# Mutations in a minibinder against a Streptomyces DUF6197 family protein

The target is a DUF6197 family protein from Streptomyces.

Target sequence: MPSTHRVLRRMATVINTHGLHRGEQFAAHGPTDALDICAIAYIVAEDRPAPAVFFNDEVASFELIEASDRAMAAIRAISAALDTEPCDTNGGPDYIEHVSNWAATPPIGATEPPTTSEVIGRILRAADSIARDHTLPPHHHAA

Starting binder sequence: PSPEYYKAYQEAKKRLVPVAKRRGLSLRAAFRFQQSPEFEALVEQDPDEADVEAVVAEWEAAQQ

Modelled complex:
């Protein structure tokens, strides 16, 4: 799974099929297969089932997702498509916090988080943006 | 809410996120705090990290 826009499109399919987990941890035990949006990025990017840490170890889960370059590329692409900026922690932007917060909490002035349809729509727009960049001249030349 | 409020909210959140990590507040607990009246009051006060940390500490104690 090399390309970011393909990861994003597959994330949209997973969210459409299984929904989003918005509660504690990156997953919960129960009848649903829903995962946090960043957990979905990880399982799609790495083509593997959800690791046990997603259910019970938030710190380990954060570290596992951060260690996946492909998952982080997808998460950064979603972050770039949002109307807000990520906050800095530990010497850099916290993209996982940015994207998980957006998908899990109501925006200012609202009482509900974005719907799964709204999340899917934003992910697909991010995927389209990435695909356009690959078909256009690079925006930086020698860098 | 006004454009000024949205800017103030984002600035307060920039103070909260590192405080939450330093205190070991879970990601979801930080999200709940961001939805609280305590955080709303902070937004209007242009808080620094020390201001945020004091309120977070009180809020955590109240969550028991």
């Amino acid at each position: 799974m090399p390309s970011t826009h393909r990861v994003l499109r597959r994330m949209a399919t997973v969210i459409n099929t299984h929904g989003l987990h918005r509660g504690e941890q990156f997953a919960a035990h129960g009848p649903t297969d829903a995962l946090d949006i960043c957990a979905i990025a990880y399982i799609v990017a790495e083509d593997r089932p959800a690791p046990a840490v997603f259910f019970n170890d938030e710190v380990a889960s954060f570290e596992l997702i951060e260690a996946s370059d492909r998952a982080m590329a997808a998460i950064r692409a979603i972050s770039a498509a949002l109307d807000t900026e990520p906050c800095d922690t530990n010497g850099g932007p916290d993209y996982i916090e940015h994207v998980s917060n957006w998908a899990a909490t109501p925006p200012i002035g609202a009482t509900e988080p974005p719907t799964t349809s709204e999340v899917i729509g934003r992910i697909l727009r991010a995927a389209d943006s990435i695909a356009r960049d690959h078909t256009l001249p690079p925006h930086h030349h020698a860098a | 809410p006004s454009p000024e409020y949205y800017k103030a909210y984002q600035e307060a959140k920039k103070r909260l996120v590192p405080v939450a990590k330093r205190r070991g507040l879970s990601l979801r607990a930080a999200f709940r705090f961001q939805q609280s009246p305590e955080f709303e009051a902070l937004v209007e006060q242009d808080p620094d990290e020390a201001d945020v940390e004091a309120v977070v500490a009180e809020w955590e104690a109240a969550q028991q």

All structures and outcomes here are computed predictions, with nothing measured in the lab.

## V17G

Binder V17, in helix 1, rests against target C87, T89 and E97. The predicted consequence of V17G for complex formation is a loss. The mutant cannot be placed reliably on the target, perhaps because glycine removes the packing side chain and makes the helix more flexible. The starting design remains the parent sequence.

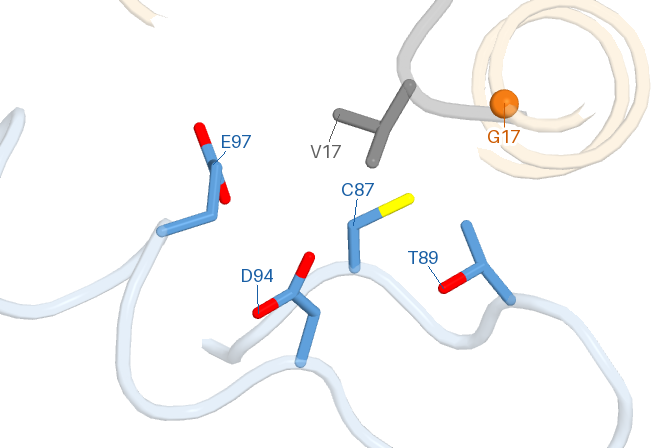
V17G beside target C87, T89, D94 and E97, with the old side chain gray, the new one orange and target residues blue. Here and below, any dashes link polar atoms that lie close in one sampled model; the description keeps to bonds found in a majority of the models.

## R32Y

Binder R32, in helix 2, forms a salt bridge with target E24. R32Y is expected to leave the binder less able to bind, and is not kept. No clear binding mode emerges. A likely reason is that neutral tyrosine cannot replace the charge pairing.

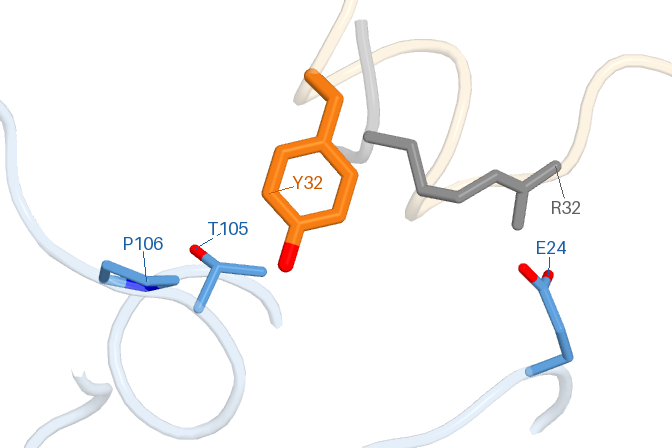
R32Y with target E24, T105 and P106.

## R28Q/F31G

In binder helix 2, R28 hydrogen bonds to the backbone of target R22 and G23, lies against G23 and E24, and forms a salt bridge with D36. Binder F31 covers target S100, N101, A104 and T105. R28Q/F31G is predicted to enhance affinity greatly, and this mutant becomes the parent sequence.

Q28 keeps only the packing against target G23 and E24, while G31 just grazes target N101 and T105. Elsewhere, binder K13 gains a hydrogen bond to target N101, and binder L27 gains packing against target E58. Shedding bulk may let the helices seat better, but neither mutation can be credited alone.

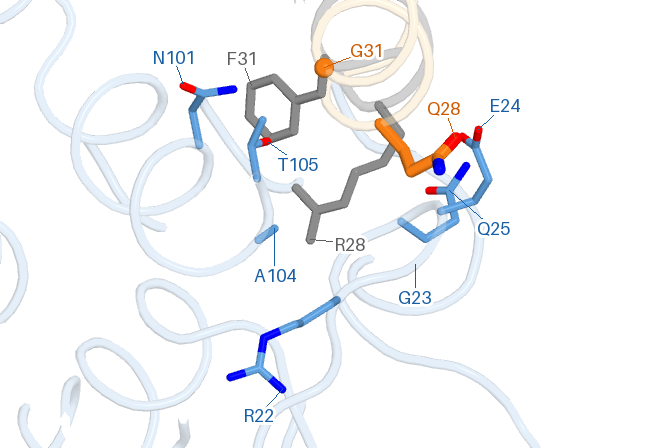
R28Q/F31G with target R22, G23, E24, N101, A104 and T105.

## L27E

Binder L27, in helix 2, nestles against target E58, F62 and E97, and its backbone hydrogen bonds to E58. As modelled, L27E strongly destabilizes the complex, so leucine stays. The mutant's position is uncertain, but a carboxylate here would probably be repelled by the two target glutamates and pack poorly on the aromatic ring.

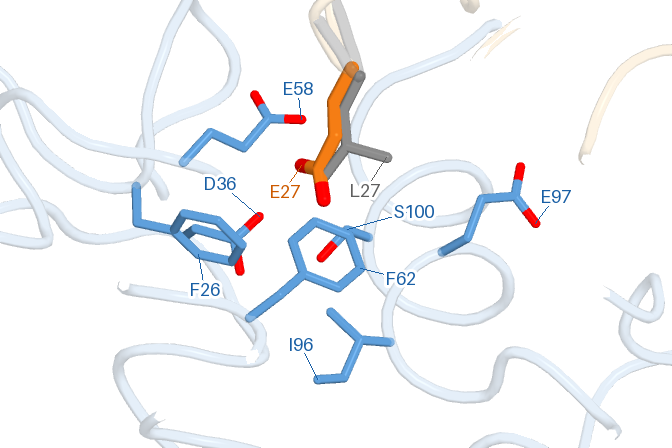
L27E laid onto the parent's pose, with target F26, D36, E58, F62 and E97.

## V17G/L27F

In the parent sequence, V17 touches target C87 and E97, and L27 touches target E58, F62 and E97. Grafting on V17G/L27F is predicted to loosen the binder's grip severely, and the pair is dropped. No dependable complex results. V17G is already unfavorable in the starting design, so this mutant does not show whether phenylalanine alone would fit.

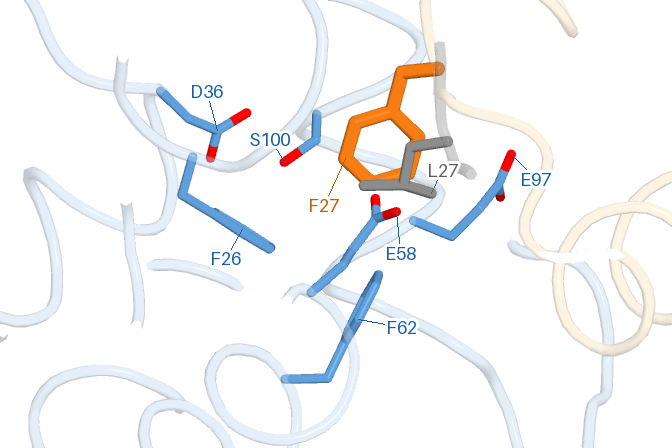
The L27F mutation with target F26, E58, F62 and E97.

## Q34H

Binder Q34, in helix 2, hydrogen bonds to target N101. The computed effect of Q34H on complex formation is a large loss, and the parent sequence stands. The mutant finds no settled placement. A rigid ring may fit poorly where the flexible glutamine reaches its partner.

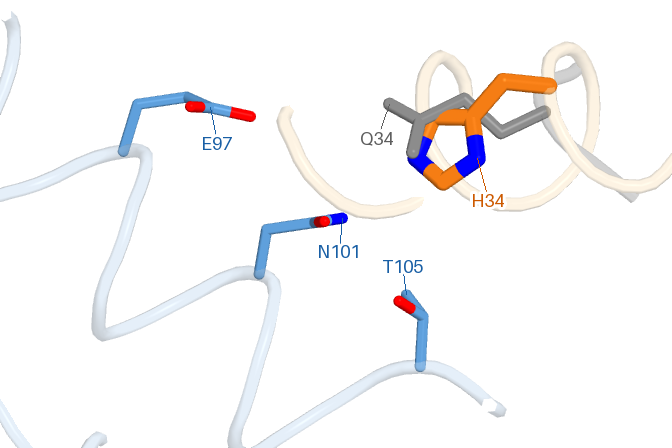
Q34H with target E97, N101 and T105.

## S26A

Binder S26, in the loop just before helix 2, hydrogen bonds to target E24. S26A is predicted to leave the binder far less able to bind, so serine is retained. How the mutant docks is unresolved. Alanine lacks only the hydroxyl, which suggests that this group matters, through its bond to the target or possibly by capping the helix.

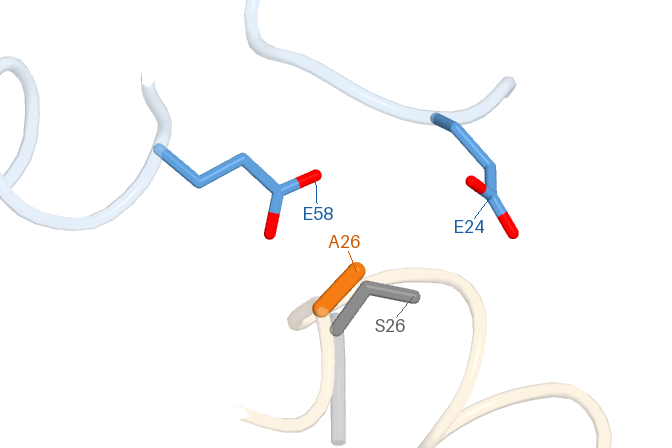
S26A with target E24 and E58.

## V17I

V17I adds one carbon to the binder side chain that meets target C87 and E97. The mutation sharply reduces predicted affinity and is set aside.

I17 keeps both contacts and also reaches target T89, while binder K21 loses its packing on that threonine. Binder Y6 and K14 gain contacts with target T84 and C87, respectively. The extra bulk may nudge helix 1 out of place, though the contacts do not readily explain so large a loss.

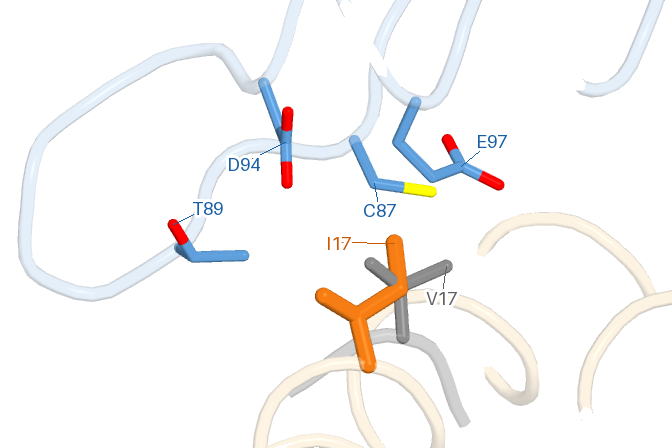
V17I with target C87, T89, D94 and E97.

## Y9R

Binder Y9, in helix 1, leans on target I108. Y9R is computed to destabilize the complex and is not carried forward. R9 still touches the same isoleucine, so the contacts alone give no explanation. An aromatic ring may cover this hydrophobic loop residue better than a flexible, charged side chain does.

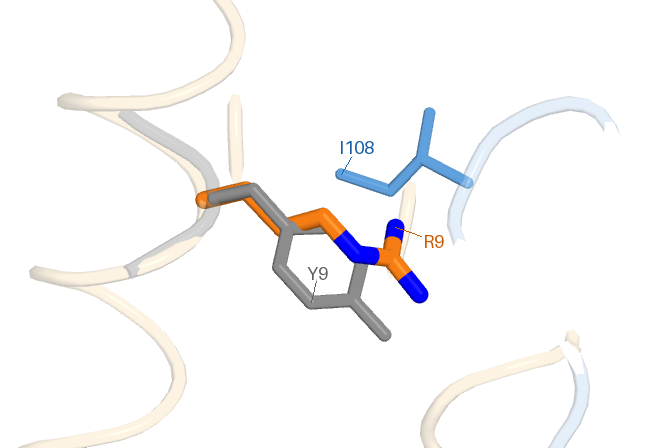
Y9R with target I108.

## Q28H/Q34L

In binder helix 2, Q28 lies against target G23 and E24, and Q34 hydrogen bonds to target N101. Adding Q28H/Q34L to the parent sequence greatly loosens its modelled grip, so both glutamines stay. The mutant has no trustworthy docking position. Leucine cannot make the hydrogen bond and histidine may sit awkwardly on the target loop, but their effects cannot be separated.

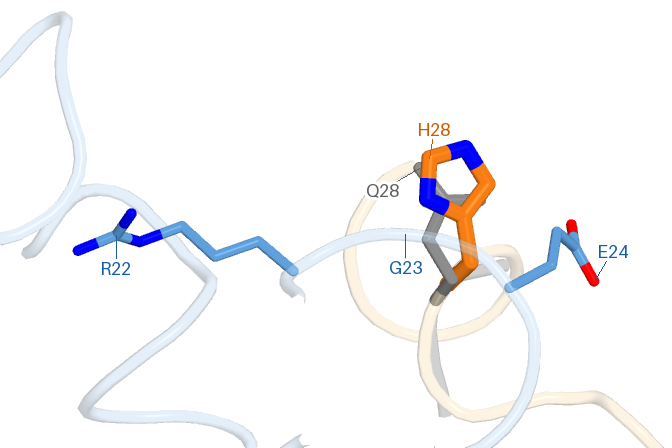
The Q28H mutation with target R22, G23 and E24.

## L27R

L27R puts a positive charge where the binder's leucine meets target E58, F62 and E97. Its predicted consequence for complex formation is a large loss, and the parent sequence is unchanged.

R27 forms salt bridges with target D36 and E58, hydrogen bonds to the backbone of Q25, and lies against F26 and E58. Its own backbone bond to target E58 survives, but the packing on F62 and E97 is gone. The new polar contacts apparently do not make up for leucine's nonpolar fit.

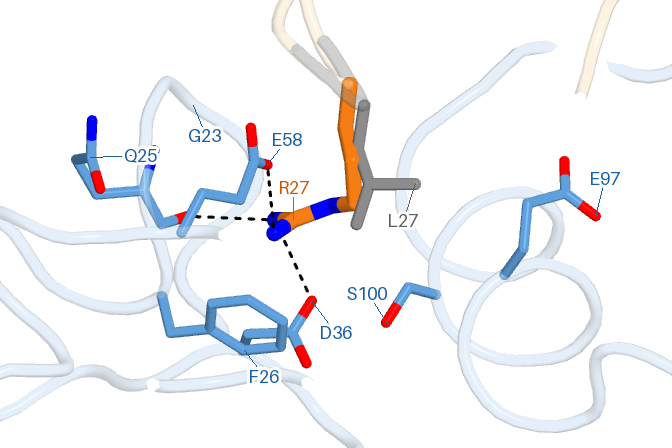
L27R with target Q25, F26, D36, E58 and E97.

## Y6F/K21D

In binder helix 1, Y6 touches target I108, while K21 rests on target T89 and forms a salt bridge with D94. Y6F/K21D is expected to leave the binder much less able to bind, and is discarded. No reliable arrangement is found. Charge reversal beside target D94 is the likelier cause, although the lost tyrosine hydroxyl could contribute.

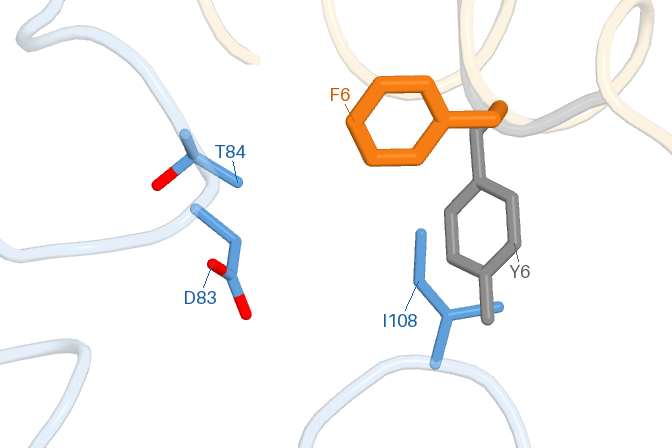
The Y6F mutation laid onto the parent's pose, with target D83, T84 and I108.

## A30K

Binder A30, in helix 2, makes no consistent contact with the target. A30K is predicted to enhance affinity, and it joins R28Q/F31G in the parent sequence. K30 lies along target E97 and forms a salt bridge with it. The longer side chain probably helps by reaching a surface that alanine cannot, through packing, charge or both.

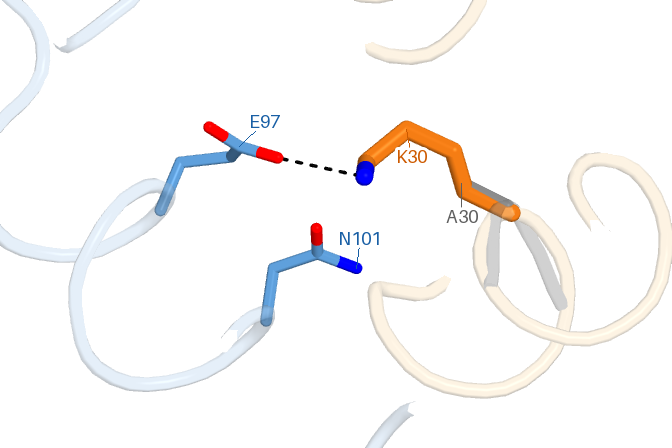
A30K with target E97 and N101.

## K21N

K21N replaces the binder lysine that contacts target T89 and pairs with D94. In the prediction it severely destabilizes the complex, so lysine is kept. The mutant cannot be positioned with confidence. Asparagine is short and neutral, and together with Y6F/K21D this result suggests that the site needs lysine's reach and positive charge.

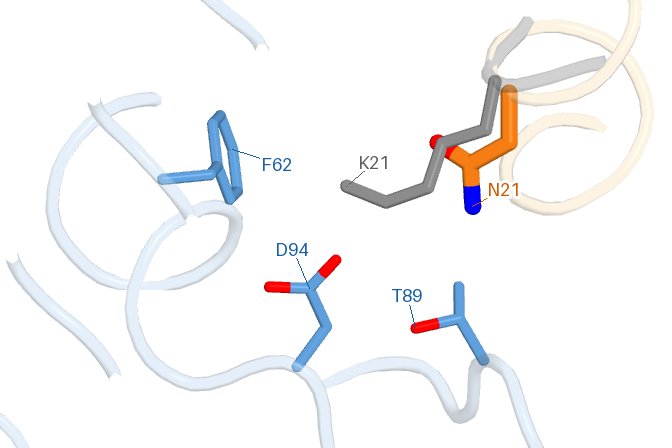
K21N laid onto the parent's pose, with target F62, T89 and D94.

## K13R

Binder K13, in helix 1, touches target C87, forms a salt bridge with E97 and hydrogen bonds to N101. Grafting K13R onto the parent sequence greatly improves its predicted grip, and the mutation is carried forward.

R13 keeps the contacts with target C87 and E97. The hydrogen bond to target N101 passes to binder K30, and binder L27 gains packing on target F26. Arginine's broad guanidinium group may engage the glutamate in a geometry that lets neighboring residues settle better.

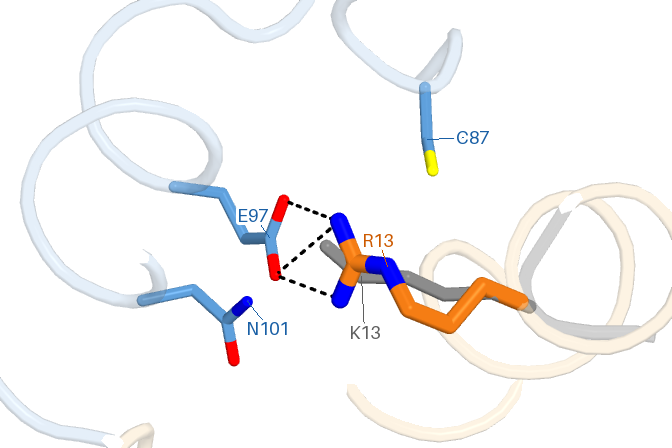
K13R with target C87, E97 and N101.

## K30E/Q34S

Binder K30 now packs and pairs with target E97, and both it and binder Q34 hydrogen bond to target N101. K30E/Q34S makes little or no predicted difference to complex formation, and the parent sequence is retained.

E30 still lies against target E97 despite their like charges, and S34 only brushes target T105. The contacts do not explain this tolerance. With R13 present, packing may matter more than charge at binder position 30, or the two mutations may offset each other.

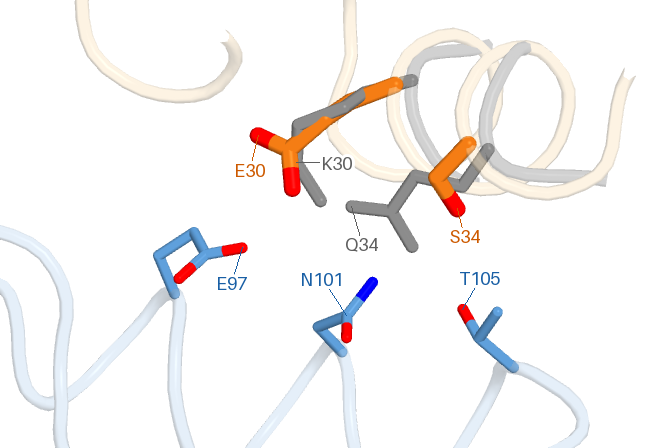
K30E/Q34S with target E97, N101 and T105.

## K13R/R28Q/A30K/F31G

The best design carries K13R/R28Q/A30K/F31G. It is predicted to bind far better than the starting design, and its interface is modelled with confidence.

Final binder sequence: PSPEYYKAYQEARKRLVPVAKRRGLSLQAKGRFQQSPEFEALVEQDPDEADVEAVVAEWEAAQQ

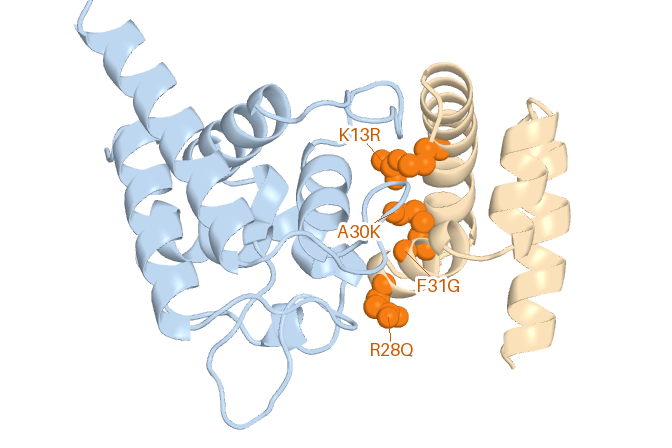
The whole final complex, with the target pale blue, the binder pale orange and the side chains that differ from the start as orange spheres.

## What the predictions favor against this target

On binder helix 1, the predictions favor positive side chains facing target acids: arginine at 13 against target E97, and lysine at 21 against target D94. Between them, position 17 suits valine, with both glycine and isoleucine faring worse. Binder P1, Y5, Y6 and Y9 gather around target I108, and tyrosine is preferred to arginine at 9.

In and just before helix 2, they favor serine at 26 and arginine at 32, both bonding to target E24, and leucine at 27 among target F26, E58, F62 and E97. Glutamine at 28 and glycine at 31 are favored as a pair over the bulkier originals. Lysine improves on alanine at 30, and glutamine suits 34, although K30E/Q34S is tolerated alongside R13.

The changes to avoid are a charge of either sign at binder position 27, histidine at 34, and the loss of the polar groups at 21, 26 and 32. Added contacts are no guide by themselves: V17I and L27R both make new ones, yet both are predicted to bind far worse.